# Mutating a nanobody against ribosomal protein bS18

The target is small ribosomal subunit protein bS18 from Pseudomonadota: MARDMFKRRRYCRFSAEGIKQVDYKDVDLLKDFINENGKIIPARITGTKAKYQRQLTTAVKRARFLALLPYTDKH

The starting nanobody is: QVQLVESGGGSAQPGGSLRLSCAVSGSIRKITSVGWFRQAPGKQRELVARIRRSRDITNYADSVKGRFTISRDNGWNTVYLQSNSLKPEDSAVYYCNVHSRGGYPYDGDEYWGQGTQVTVSS

A model of the two together, with the target as the first chain:
Amino acid sequence: MARDMFKRRRYCRFSAEGIKQVDYKDVDLLKDFINENGKIIPARITGTKAKYQRQLTTAVKRARFLALLPYTDKH
Amino acid sequence: QVQLVESGGGSAQPGGSLRLSCAVSGSIRKITSVGWFRQAPGKQRELVARIRRSRDITNYADSVKGRFTISRDNGWNTVYLQSNSLKPEDSAVYYCNVHSRGGYPYDGDEYWGQGTQVTVSS
Repeated sequence: MARDMFKRRRYCRFSAEGIKQVDYKDVDLLKDFINENGKIIPARITGTKAKYQRQLTTAVKRARFLALLPYTDKH
Repeated sequence: QVQLVESGGGSAQPGGSLRLSCAVSGSIRKITSVGWFRQAPGKQRELVARIRRSRDITNYADSVKGRFTISRDNGWNTVYLQSNSLKPEDSAVYYCNVHSRGGYPYDGDEYWGQGTQVTVSS
């Protein structure tokens, strides 16, 4: 599994689903890309293209500022 | 096993209407988007319409805006394409396309129907 994670196929969910711009209001989508420690999962793991990864980072920060997402999960 | 069953295709006259349906069944993870693609002979397959689970955001090809409407039932078991004001250039095989979550939430799985023919007479 570890080797396959670093050699993931290029399945970027954003491009595959035709998402033009990552929407900070789409909390369910954003949560899919945040781990249990509240950190945004790196693009090398998710297969997310660079342009979407930047938008994802911005969207998550904005959603947290507006209290749509917590800054971290409660452990 | 996931099954996509398209229906509603067939022949129409210019200006007519067809309602395409895509029934989704089987052990599928949470659906994240559904869409309709079409392919005419000698052409590349193109997106016609897509609806995303997130906020029901829709996207349409410029060639069908104002004429086609994508919709879904509450359970995402059936997706529809209401195709009005049909033109001969709308003739193609129409394919249902479904995206779901994969084994990890950030991952995805993609499913395609076998296609349904739409023919608009010239």

The site on the target includes a basic stretch from K7 to R10, helical residues R13, A16, E17 and D32, loop residues D23, K25 and D26, and a largely nonpolar patch of F33, I41, I45 and T46. Numbering is sequential along each chain, without an antibody scheme.

Every structure and every change in binding here is computed, not measured. Each candidate carries mutations in the nanobody and is compared with the baseline, the best design so far.

## R52S, Y104N and G108Q

In CDR2, R52 hydrogen-bonds to the target backbone at E17 and G18 and rests against I19. In CDR3, Y104 has no lasting partner and G108 grazes target Y11. What happens when all three become neutral polar residues?

The candidate is a far poorer predicted binder. It has no reliable placement on the target, so contacts cannot tell us which mutation is responsible.

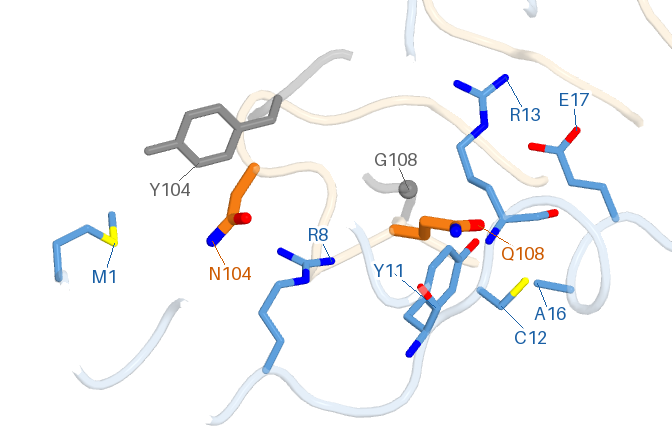
G108Q and Y104N overlaid on the baseline pose near target R8, Y11 and R13, with old side chains gray, new ones orange and target residues blue. In every panel, a dashed line is a polar contact in that particular model; some don't hold up in repeat predictions, and the text doesn't count them.

## T32Y and R52I

T32, in CDR1, hydrogen-bonds to target E17, and R52 to the nearby target backbone. Can an aromatic ring and a branched hydrocarbon take their places?

The pair is predicted to be severely damaging, and the binding geometry becomes uncertain. Lost hydrogen bonds around target E17 may contribute.

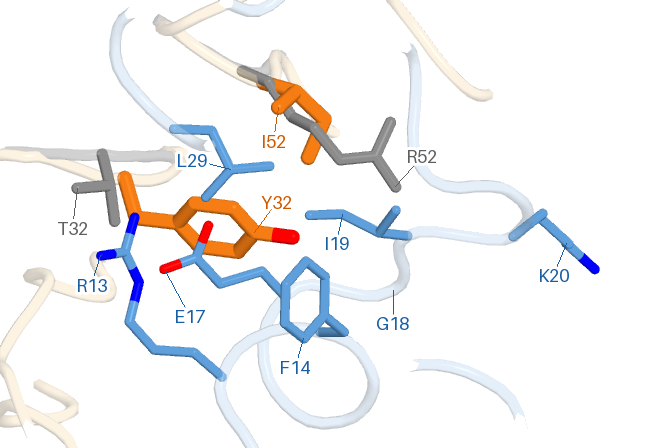
T32Y and R52I overlaid on the baseline pose near target R13, E17, G18 and I19.

## R52L, H99L and D107E

Here R52 changes along with two CDR3 residues: H99, which lies against target A16 and E17 and hydrogen-bonds to the A16 backbone, and D107, which forms a salt bridge with target R8. How do two leucines and a longer acid fare?

By the model, this candidate is much less likely to bind. No dependable pose emerges, and the mutations cannot be judged separately.

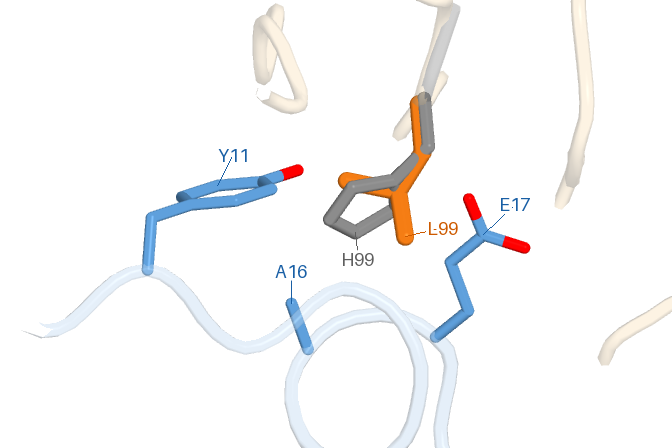
H99L overlaid on the baseline pose near target Y11, A16 and E17.

## R55K and R101N

R55, in CDR2, sits near the like charge of target K25. R101, in CDR3, is similarly close to target R13 but forms a salt bridge with D32. What follows from replacing both arginines?

The change is predicted to be strongly deleterious, with no settled pose. Lysine keeps the positive charge at 55, while asparagine gives up the bridge to target D32, a plausible cost.

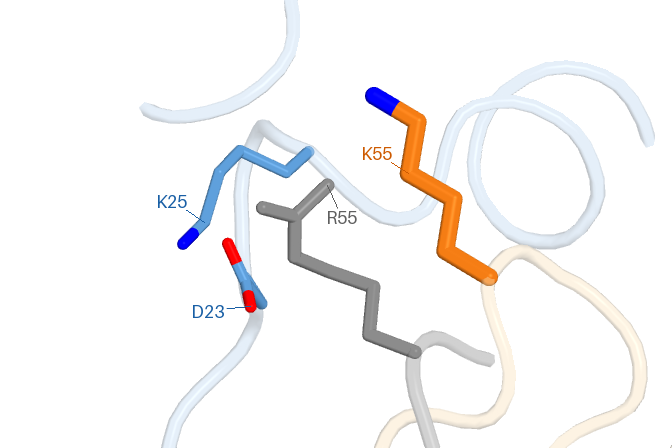
R55K near target D23 and K25.

## T32Y, D56G and G108Q

T32 bonds to target E17, D56 in CDR2 has no regular partner, and G108 skims target Y11. What does adding bulk at 32 and 108, and removing it at 56, do?

This is a poorer predicted binder. In a shifted pose, Y32 meets target R13 and D32, Q108 lies against target Y11, and binder K30 bridges to target D32. But binder H99 loses target A16, and binder P105 loses R13 and D32. The gains apparently fail to repay those losses.

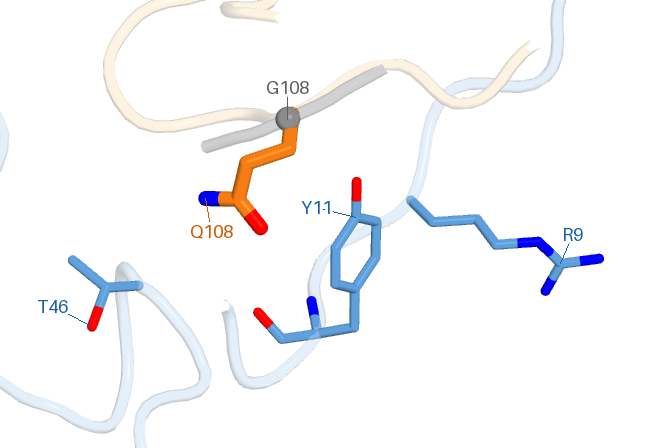
G108Q near target R9, Y11 and T46, with the old binder overlaid on the new pose.

## R52I, R53K and R101E

R52 holds the target backbone at E17 and G18, its neighbor R53 has no consistent contact, and R101 pairs with target D32. How does a set that includes a charge reversal perform?

The candidate is far less likely to bind, by the model, and its position is unresolved. Glutamate at 101 could repel target D32, though that effect is not isolated.

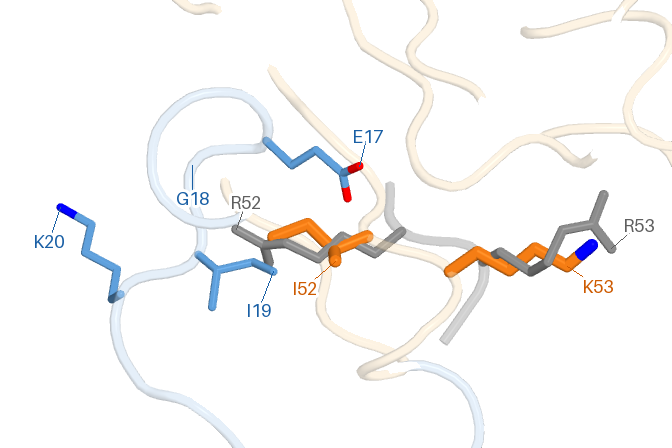
R52I and R53K overlaid on the baseline pose near target E17, G18, I19 and K20.

## R50N and Y106I

R50, in CDR2, lies along target E17 and hydrogen-bonds to its backbone. Y106, in CDR3, nestles among target F33, I41, I45 and T46. Will smaller side chains serve?

The predicted effect is highly damaging, leaving no trustworthy pose. Asparagine may not reach as arginine does, and isoleucine, although hydrophobic, lacks a ring's broad face.

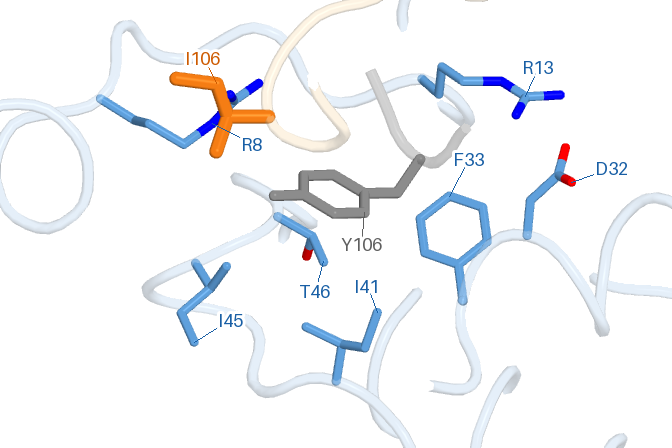
Y106I overlaid on the baseline pose near target F33, I41, I45 and T46.

## R50G, S54T and R55H

These all fall in CDR2, where R50 bonds to the backbone of target E17, S54 touches and hydrogen-bonds to target D26, and R55 neighbors target K25. What comes of changing them together?

The result is a much poorer predicted binder with no clear placement. Threonine keeps a hydroxyl, whereas glycine removes the whole R50 side chain, making that a reasonable suspect.

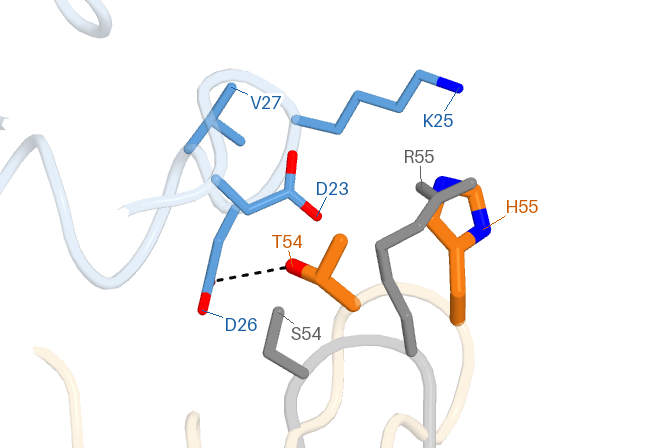
S54T and R55H near target D23, K25 and D26.

## N59L and Y106D

N59, in CDR2, only brushes target G18, while Y106 covers the target patch around F33. What if the first turns nonpolar and the second acidic?

The mutations are predicted to be strongly deleterious, and no convincing complex forms. Burying a carboxylate against phenylalanine and isoleucine would be costly, which probably contributes.

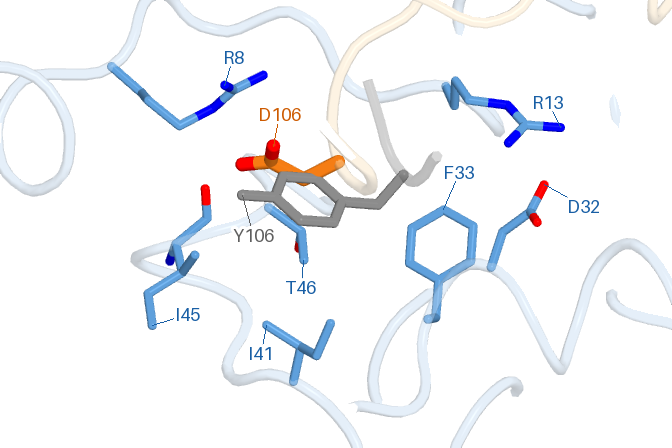
Y106D overlaid on the baseline pose near target F33, I41, I45 and T46.

## H99L and P105N

H99 contacts target A16 and E17. P105, also in CDR3, leans on target D32 and hydrogen-bonds through its backbone to target R13. How does the loop respond to leucine and asparagine?

Binding becomes far less likely, by the model. Without a credible pose, the cause stays open.

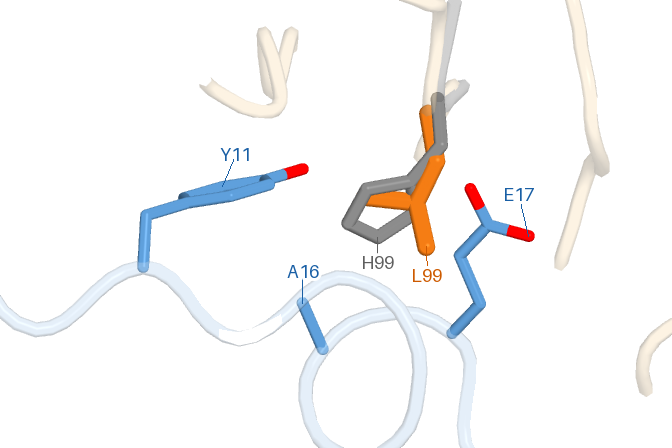
H99L overlaid on the baseline pose near target Y11, A16 and E17.

## D107E and G108V

D107 pairs with target R8, and G108 hardly reaches target Y11. What do a longer acid and a branched neighbor do?

This candidate is a better predicted binder and becomes the baseline. The pose shifts, and E107 now lies against target R9 and forms a salt bridge with it. V108 contacts target R10 and R13 and makes a backbone-to-backbone hydrogen bond with R10. Binder D109 also gains bridges to target K7 and R9.

Valine favors an extended backbone, so it may help align this acidic segment with the target's basic one. The two mutations share the credit.

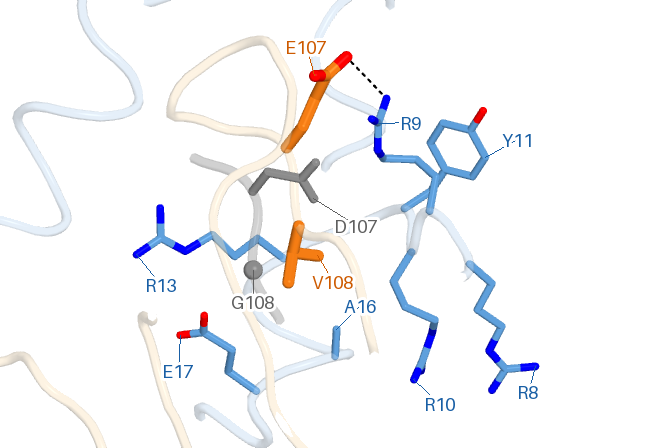
D107E and G108V near target R8, R9, R10 and R13.

## S54R, Y106S and V108D

S54 bonds to target D26, Y106 occupies the target's nonpolar patch, and V108 lies against target R10 and R13. Can more polar residues do these jobs?

They are predicted to be very damaging, and the pose is no longer well defined. The new charges look complementary to the target, but probably cannot replace the packing of tyrosine and valine.

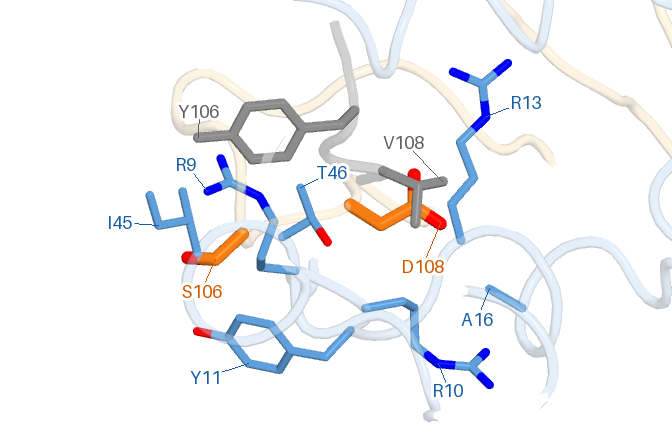
V108D and Y106S overlaid on the baseline pose near target R10, R13, I45 and T46.

## T32K, S33Y and Y106I

T32 now touches target R13 as well as bonding to E17, S33 in CDR1 grazes target E17, and Y106 remains against target F33. What if CDR1 grows while position 106 shrinks?

The candidate is a far poorer predicted binder, with no reliable orientation. Losing the ring at 106 is again a likely cause, though crowding in CDR1 could also matter.

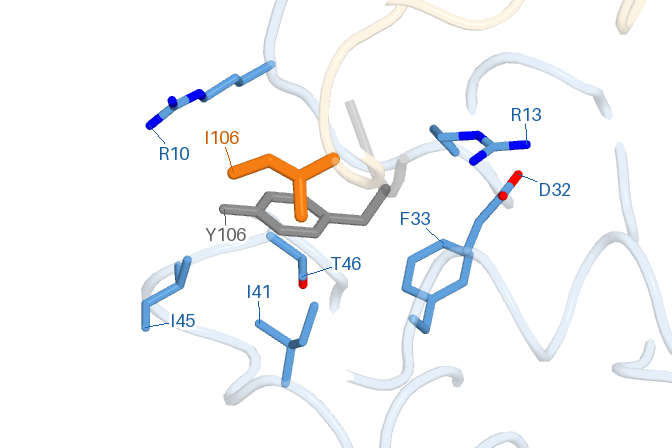
Y106I near target F33, I41, I45 and T46.

## R52L and R55M

In this baseline, R52 touches target I19 and bridges to D26, while R55 bridges to target D23 but sits near K25. What happens when both become nonpolar?

The exchange is predicted to be beneficial, and both mutations are carried forward. L52 rests against target E17, and M55 against target K25 and D26. Relief of repulsion from K25, plus packing along the carbon portions of these side chains, may outweigh the lost salt bridges. R52L also appeared in an unfavorable candidate, so context seems to matter.

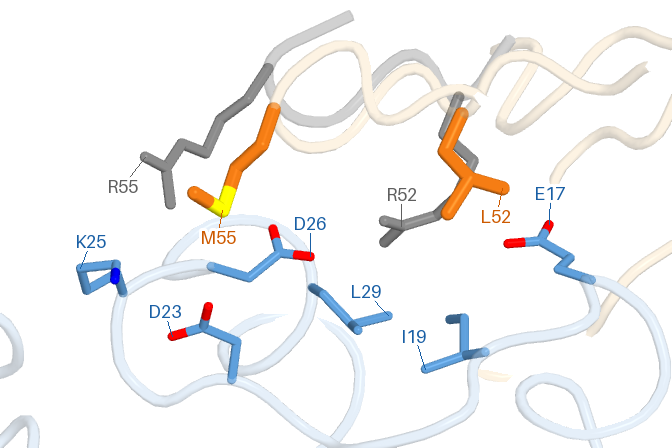
R52L and R55M near target E17, I19, D23, K25 and D26.

## S54N, G102W and E110Q

S54 bonds to target D26. In CDR3, G102 skims target R9, while E110 pairs backbones with target R8 and bridges to R10. What do two amides and a tryptophan bring?

By the model, the candidate is less likely to bind. N54 keeps the bond to target D26 and W102 reaches target R3, but the pose shifts, Q110 has no lasting contact, and binder E107 loses target R9. Weaker pairing with the basic stretch is the likely cost.

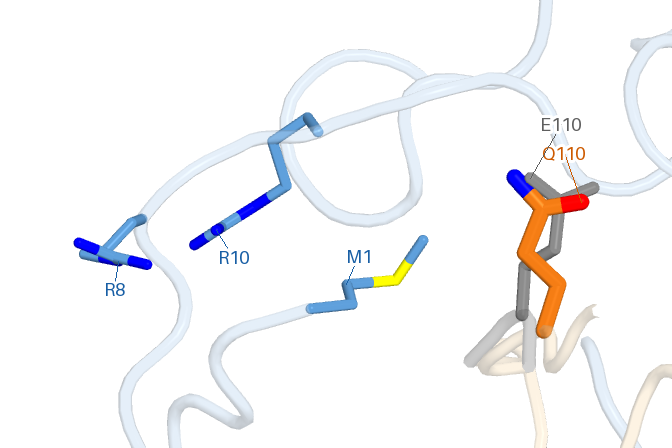
E110Q near target M1, R8 and R10.

## H99L, R101S and P105R

H99 lies against target A16 and E17, R101 bridges to target D32 while close to R13, and P105 contacts both R13 and D32. What does moving the arginine along CDR3, with leucine at 99, do?

The combination is predicted to be advantageous and becomes the baseline. L99 keeps the packing, and S101 has no regular partner. R105 retains the backbone bond to target R13 and takes over the D32 bridge. Binder R50 gains bonds to the target backbone at A16 and E17, and framework W112 pairs backbones with target F6, although binder T32 loses target R13.

Unlike the earlier mutations at 101, this set supplies another partner for target D32 while removing the like-charge pairing, which may explain the difference.

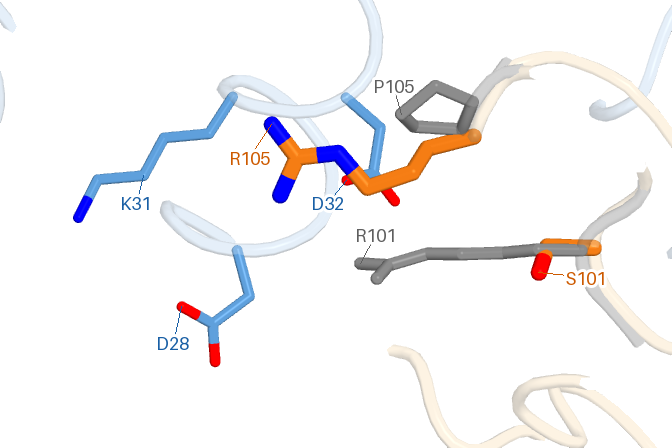
P105R and R101S near target D28, K31 and D32.

## I31L and T32L

In CDR1, I31 has no persistent contact and T32 hydrogen-bonds to target E17. How do two leucines compare?

They give a much poorer predicted binder. L31 stays unengaged, while L32 contacts target R13, A16 and E17 but cannot make the hydroxyl's bond. The pose shifts: binder K30 bridges to target E17 but nears R13, and binder R50 loses its bonds to the target backbone. Extra packing seems to come at the expense of polar anchoring.

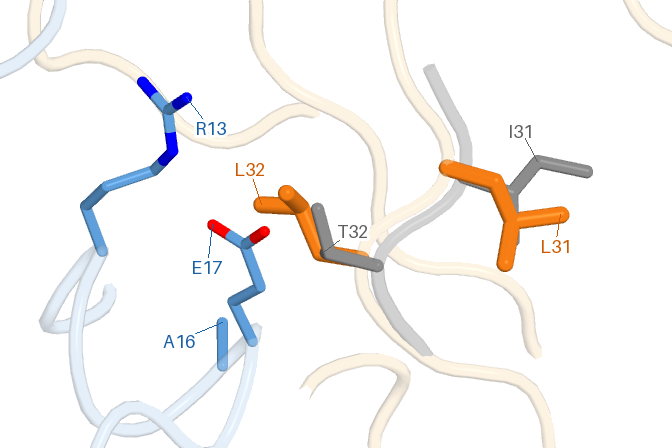
I31L and T32L near target R13, A16 and E17, with the old binder overlaid on the new pose.

## T32L and I57S

The same exchange of T32, partner of target E17, now accompanies a mutation at I57, a CDR2 residue with no stable contact. What does this pairing do?

It is predicted to be deleterious. L32 again meets target R13, A16 and E17 in a shifted pose, and S57 stays unengaged. Binder R50 again loses its bonds, and binder S54 loses its bond to target D26. The recurring pattern points toward T32L, although it is never tried alone.

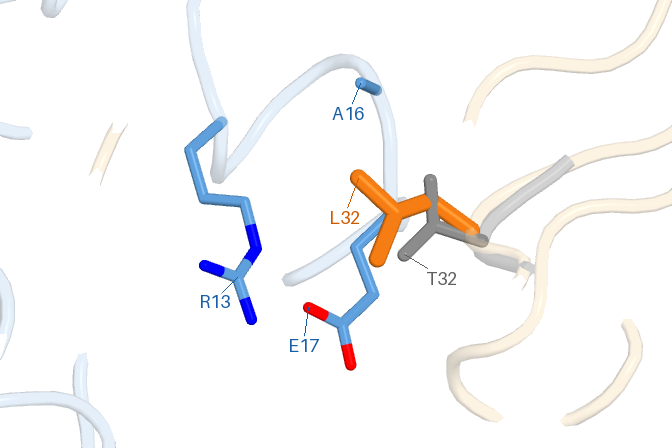
T32L near target R13, A16 and E17, with the old binder overlaid on the new pose.

## The resulting design

The best design carries R52L, R55M, H99L, R101S, P105R, D107E and G108V. It is a far better predicted binder than the start, with a confidently modelled interface.

Its sequence is: QVQLVESGGGSAQPGGSLRLSCAVSGSIRKITSVGWFRQAPGKQRELVARILRSMDITNYADSVKGRFTISRDNGWNTVYLQSNSLKPEDSAVYYCNVLSSGGYRYEVDEYWGQGTQVTVSS

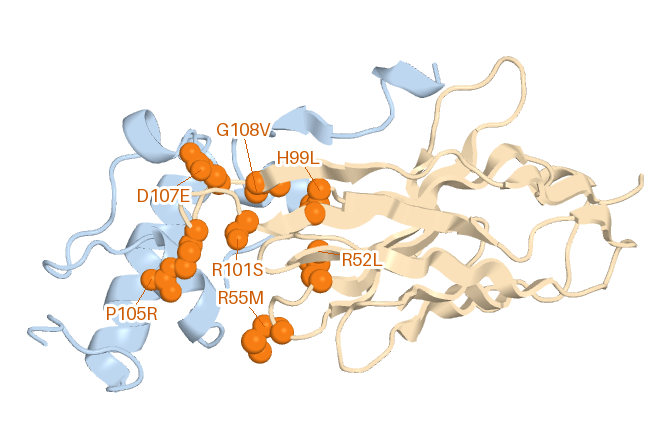
The whole final complex, with the target pale blue, the binder pale orange and side chains that differ from the start as orange spheres.

## What bS18 wants from a binder

The predictions favor an extended, acidic CDR3 segment along target F6 to R10. Binder E107, D109 and E110 supply salt bridges, V108, E110 and W112 pair backbones with the target, and Y111 rests against target K7. Beside them, they favor an aromatic residue at 106 for the target's F33 patch, and arginine at 105 for target D32.

Around target A16 and E17, the predictions favor a small hydroxyl at binder position 32, arginine at 50, and leucines at 52 and 99, though the leucines appear in improved candidates only after CDR3 is repositioned. Near target K25 and D26, they favor a hydrogen-bonding residue at 54 and an uncharged, flexible one at 55.

They argue against shrinking binder Y106 or R50, enlarging T32, neutralizing E110, or leaving target D32 without a positive partner. Because the mutations always come in groups, these preferences are inferred from combinations.